Student: The target is a nucleotidyltransferase family protein from Planctomycetota.

Target sequence: MVTLNDVRSRRDKILEIAARHGASRVRIFGSVSRGTDTPSSDIDLLVYMAPDRSLLDRIALIRDLEDLLHSSVDVVNERALHPEIRDEVLAEAVEL

Starting nanobody, numbered sequentially along the chain: EVQLVESGGGLVQAGGSLRLSCVASGIPVSTMFAAWYRQPPGNERDWVATIMGDFIGYADSVKGRFTVSRDNAKNTLYLQMNSLEPEDTATYYCWDIKREIWGQGTLVTVSS

All structures and effects here are computed predictions, with no binding measurements behind them.

What does F33Y+F55E do?

Tutor: The mutant is predicted to bind much more weakly. In the parent, CDR1's Phe33 rests against the target's Phe29, Asp44 and Val76, while CDR2's Phe55 covers its Ile85, Glu88 and Val89. Adding polarity to these largely nonpolar contacts may be costly, but the mutant has no reliable pose, and neither mutation can be singled out.

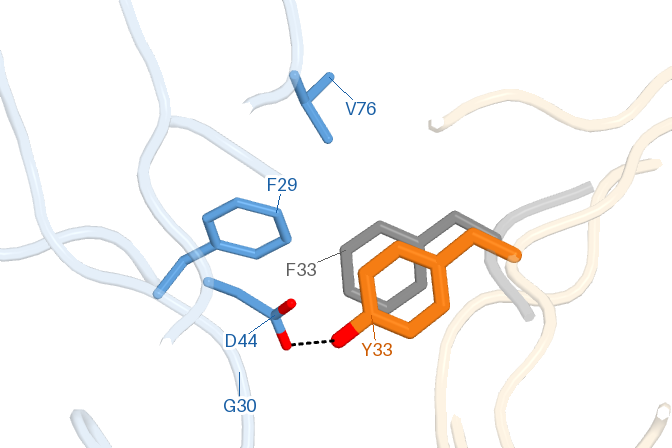
F33Y beside target Phe29, Asp44 and Val76, with the old side chain gray, the new one orange and target residues blue. Each close-up shows one of several predicted models, with close polar atoms joined by dashes; the text goes by what most predictions agree on, which may be fewer bonds.

Student: What about F33V?

Tutor: Predicted binding weakens. Valine keeps only the target's Val76, and the binder's Met52 loses touch with target Leu81. The smaller side chain probably leaves this site underfilled.

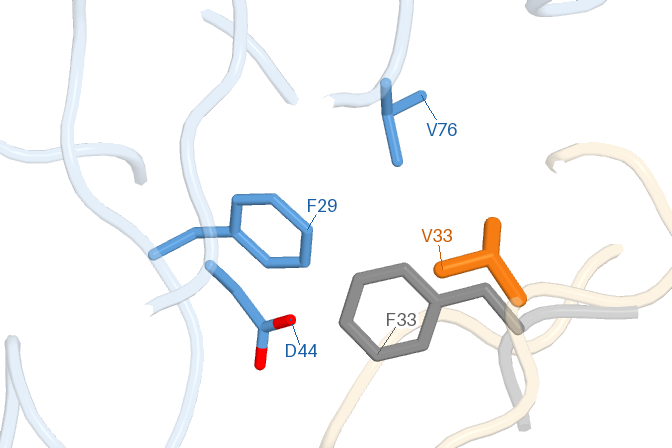
F33V with target Phe29, Asp44 and Val76.

Student: And D54W+G57R, in CDR2?

Tutor: This mutant is predicted to bind more tightly and becomes the parent. Asp54 had no lasting contact, whereas Trp54 lies against the target's Arg34. Gly57 only grazed target Ile85, but Arg57 packs against it and forms a salt bridge with Glu88. The binder's Tyr37 also reaches target His82. Either mutation could account for the gain.

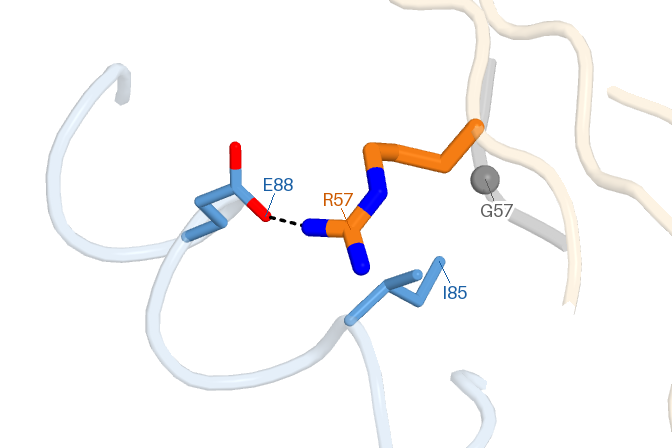
G57R with target Ile85 and Glu88.

Student: How does M52E+I97H fare?

Tutor: Far weaker binding is predicted, with no trustworthy pose. CDR2's Met52 sat among the target's Phe29, Leu81 and Val89, while CDR3's Ile97 brushed Val76, Ala80 and Leu81. Burying a charge among those greasy side chains is a plausible problem, though the histidine may contribute.

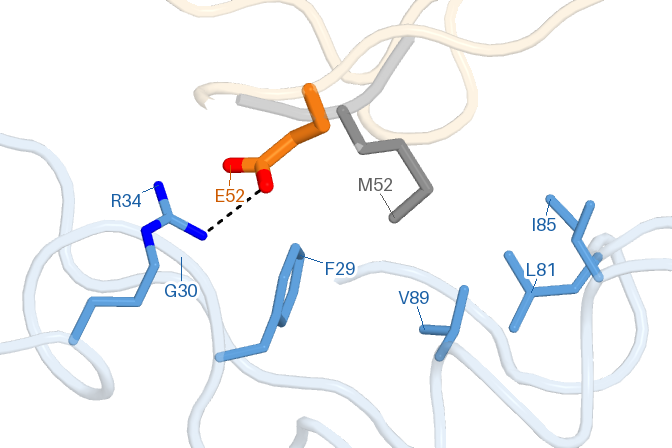
M52E with target Phe29, Leu81, Ile85 and Val89.

Student: What happens with R57Y?

Tutor: It is predicted to bind more weakly. Tyrosine touches the target's Ile85, Glu88 and Val89 but cannot make the salt bridge. The binder's Phe55 also trades those three residues for target Phe29. Both the lost charge pair and the rearrangement may matter.

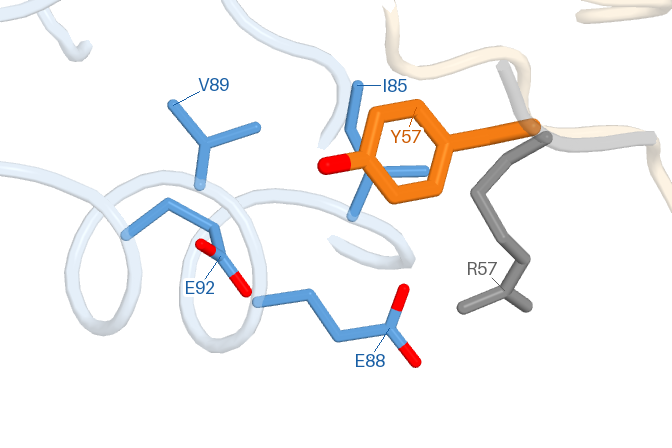
R57Y with target Ile85, Glu88 and Val89.

Student: And F55I?

Tutor: Predicted binding is about the same, so the parent stays. Isoleucine keeps the target's Glu88 and Val89, gives up Ile85 and Glu92, and picks up Phe29. A nonpolar side chain seems sufficient here, even without a ring.

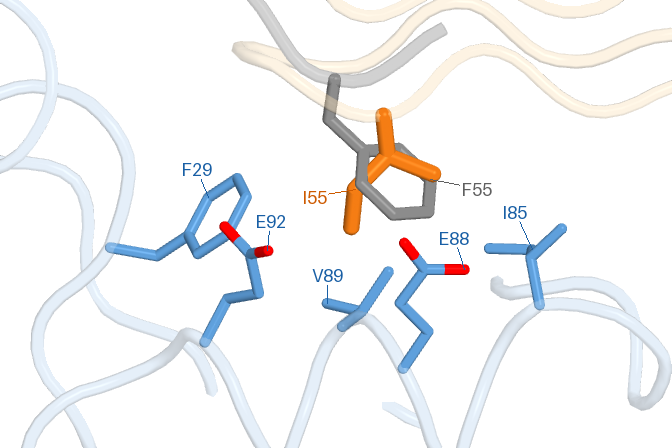
F55I with target Phe29, Ile85, Glu88, Val89 and Glu92.

Student: What does F33W+W54D give?

Tutor: Tighter predicted binding, and a new parent. Trp33 keeps the target's Phe29, Asp44 and Val76 and extends to Leu46. Restoring Asp54 gives up the contact with target Arg34, so Trp54 is dispensable in this combination. The larger ring at 33 plausibly fills its site better, although the two mutations aren't separated.

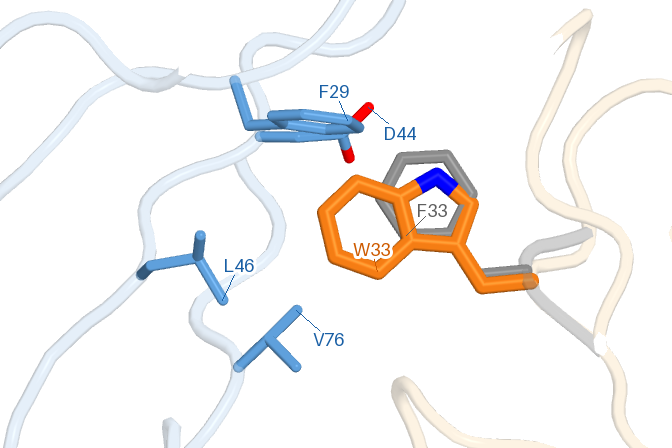
F33W with target Phe29, Asp44, Leu46 and Val76.

Student: How about R57I+R99Q?

Tutor: The mutant is expected to bind far more weakly. Ile57 touches the target's Ile85 and Glu88 without a salt bridge. In CDR3, Gln99 loses arginine's faint contacts with target Arg58 and Asp74. The binder's Phe55 also leaves Ile85, and its Ile97 and Glu100 leave Ala80. Removing two positive charges near acidic residues may explain this.

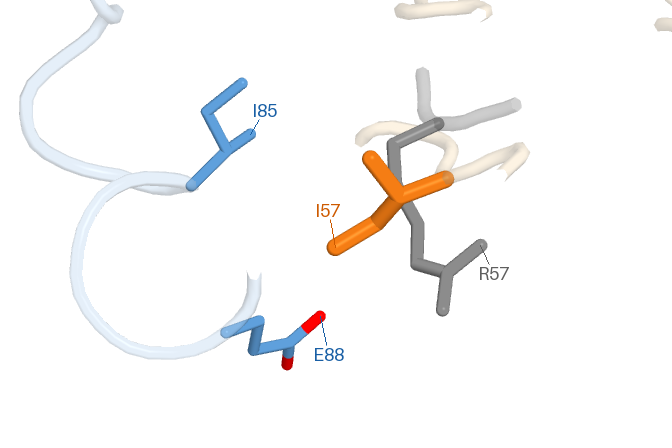
R57I with target Ile85 and Glu88.

Student: And R57L+E100N?

Tutor: Modelled binding is much weaker, and the pose is too uncertain to read. Leucine cannot replace Arg57's charge pairing with target Glu88, and CDR3's Glu100, which lay against target Ala80, changes too. Their shares of the loss are unknown.

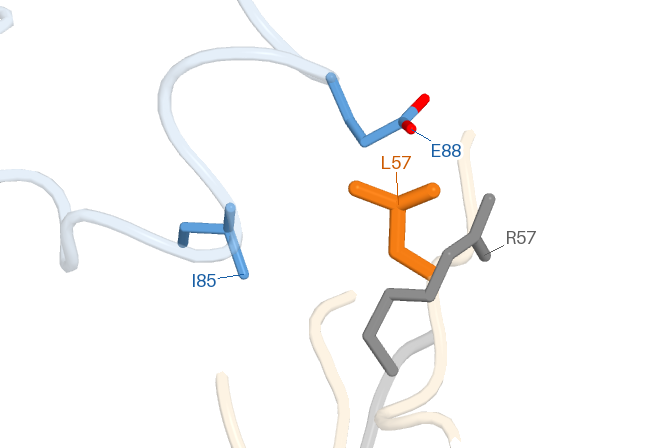
R57L with target Ile85 and Glu88.

Student: What about K98I, in CDR3?

Tutor: It is predicted to bind much more weakly. Isoleucine preserves the backbone hydrogen bond to the target's Arg58 and the packing against Asp74 and Val76, but lysine's salt bridges to Asp44 and Asp74 vanish. That points to the positive charge as the key feature. A salt bridge gained between binder Glu100 and target Arg58 doesn't compensate.

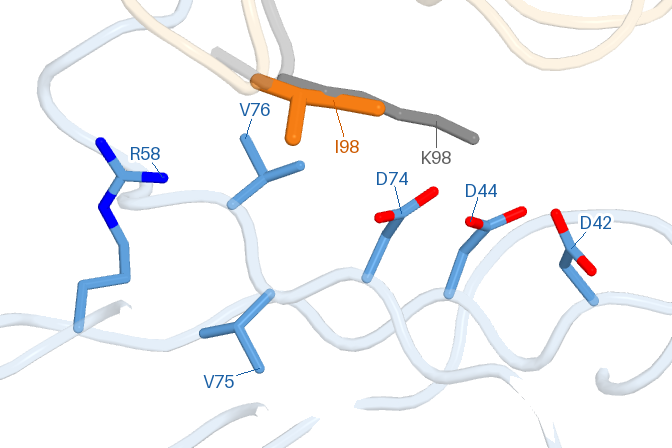
K98I with target Asp44, Arg58, Asp74 and Val76.

Student: What does T50Y do in CDR2?

Tutor: Predicted binding is essentially unchanged, and Thr50 stays. Threonine touches only the target's Ile85. Tyrosine adds Leu81 and His82, with a hydrogen bond to the His82 backbone, and further contacts appear elsewhere. Extra contacts evidently need not bring a gain.

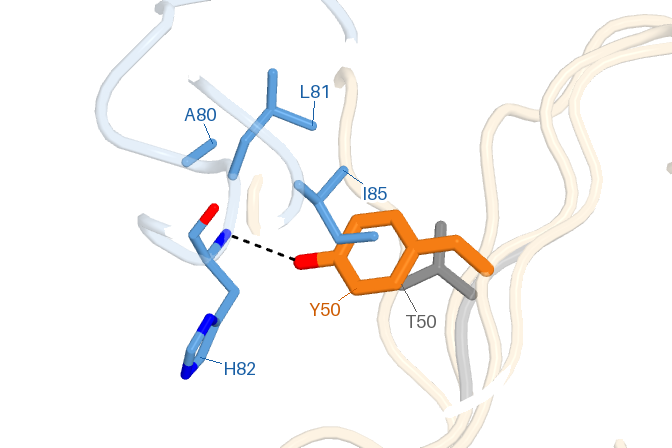
T50Y with target Leu81, His82 and Ile85.

Student: And W33L?

Tutor: Much weaker binding is predicted. Leucine retains the target's Phe29 but loses Asp44, Leu46 and Val76, and binder Glu100 pairing with target Arg58 doesn't rescue it. As with valine, the side chain seems too small for this broad surface.

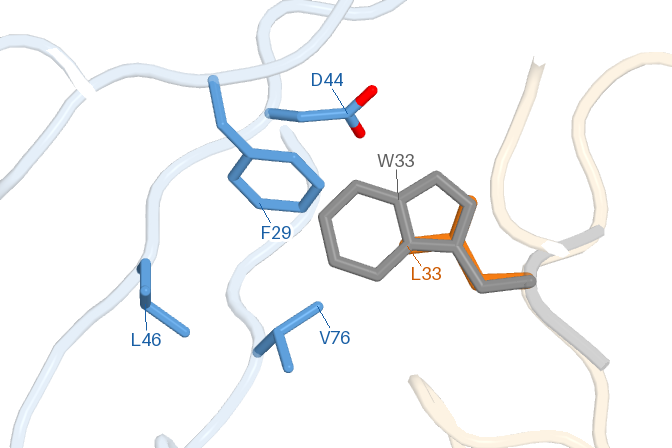
W33L with target Phe29, Asp44, Leu46 and Val76.

Student: How does T50I compare?

Tutor: The mutant is predicted to bind far more weakly. Isoleucine still touches the target's Ile85, but the binder's Phe55 and Arg57 lose that residue, and its Ile97 loses Ala80. Binder Asp46 gains a hydrogen bond to target His82. Neighbors may be displaced, but simple bulk can't explain it, since tyrosine is tolerated.

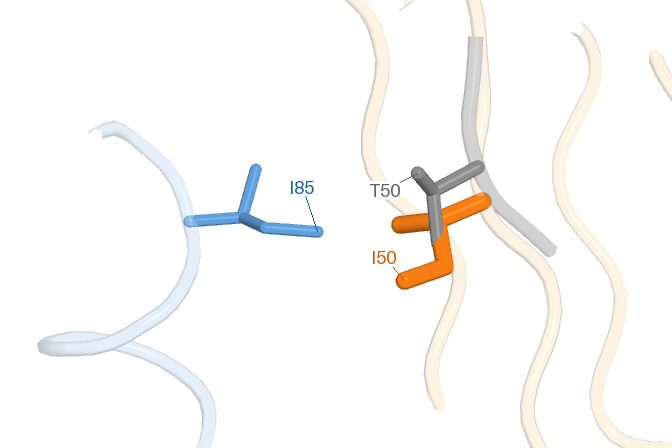
T50I with target Ile85.

Student: What about R57N+E100Q?

Tutor: Binding is weaker in the prediction. Asn57 keeps the target's Ile85 and replaces the Glu88 salt bridge with a hydrogen bond. Gln100 has no stable contact, and the binder's Ile97 also slips off target Ala80. A neutral partner may suit Glu88 less well, though either mutation could be responsible.

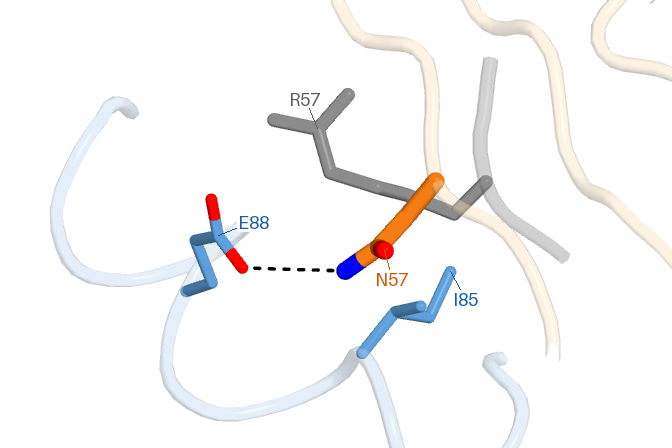
R57N with target Ile85 and Glu88.

Student: And F55D?

Tutor: This one is predicted to bind more weakly. Aspartate gives up the packing against the target's Ile85, Glu88 and Val89 and sits near its Glu92, where like charges probably repel. The binder's Met52 also loses target Leu81 and Val89.

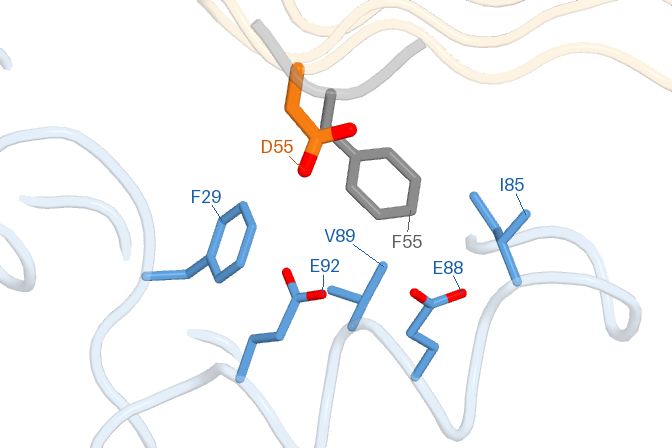
F55D with target Ile85, Glu88, Val89 and Glu92.

Student: What happens with I97E?

Tutor: Predicted binding weakens sharply. Glutamate keeps the target's Ala80, adds Leu81 and hydrogen-bonds to its backbone. The binder's Trp33 and Arg57 gain contacts, while its Met52 loses Leu81 and its Glu100 loses Ala80. Placing a charge against nonpolar residues may cost more than the new contacts repay.

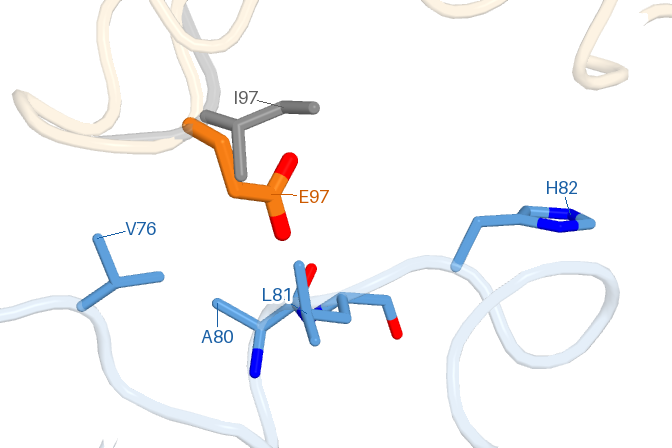
I97E with target Ala80 and Leu81.

Student: How about W95F, in CDR3?

Tutor: It is predicted to bind more tightly and takes over as the parent. Both rings only skim the target's Ala80, so the contacts don't explain the improvement.

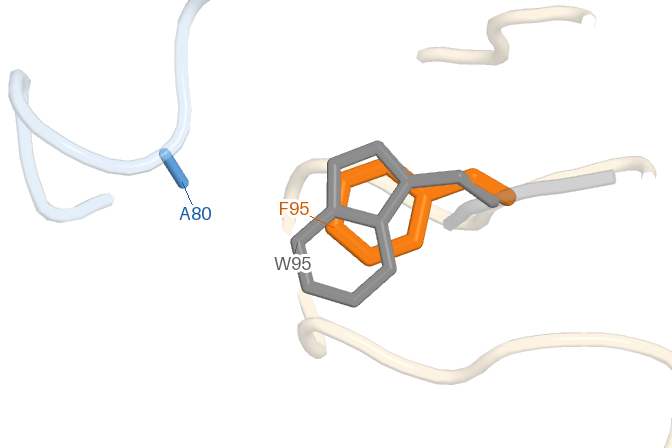
W95F with target Ala80.

Student: And F55W+I97V?

Tutor: Predicted binding barely changes, so neither mutation is kept. Trp55 covers the target's Phe29, Ile85, Glu88 and Val89 as phenylalanine does, adding a hydrogen bond to Glu92. Val97 touches target Ala80 just as isoleucine does. Together, these conservative swaps seem to be tolerated.

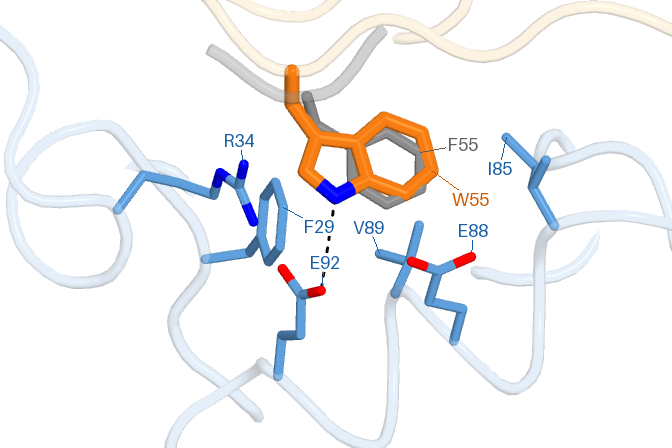
F55W with target Phe29, Ile85, Glu88, Val89 and Glu92.

Student: Which design comes out best?

Tutor: The one carrying F33W+G57R+W95F. It is predicted to bind much more tightly than the starting nanobody, with a confidently modelled interface.

Its sequence is: EVQLVESGGGLVQAGGSLRLSCVASGIPVSTMWAAWYRQPPGNERDWVATIMGDFIRYADSVKGRFTVSRDNAKNTLYLQMNSLEPEDTATYYCFDIKREIWGQGTLVTVSS

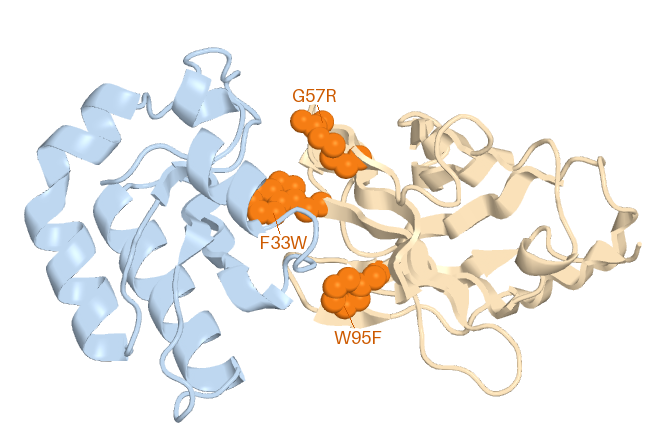
The final complex, with the target pale blue, the binder pale orange and side chains that differ from the start as orange spheres.

Student: So what does this target want from a binder?

Tutor: The predictions favor nonpolar packing supported by well-placed positive charges. At binder position 33, they favor a large aromatic side chain, with tryptophan spanning the target's Phe29, Asp44, Leu46 and Val76. Binder Met52 and a hydrophobic residue at 55 cover the patch around target Phe29, Leu81, Ile85 and Val89. The framework's Tyr37 and Trp47 meet target His82, though neither is varied here.

For charge, they favor binder Lys98 against the target's Asp44 and Asp74, and binder Arg57 against its Glu88. The binder's Arg99 also pairs with Asp74 in the best design. Position 97 suits a nonpolar residue beside target Ala80, position 50 accepts threonine or tyrosine, and phenylalanine is preferred to tryptophan at 95.

They disfavor shrinking position 33 to valine or leucine, removing the charge at 57 or 98, isoleucine at 50, and acidic side chains at 55, 97 and probably 52.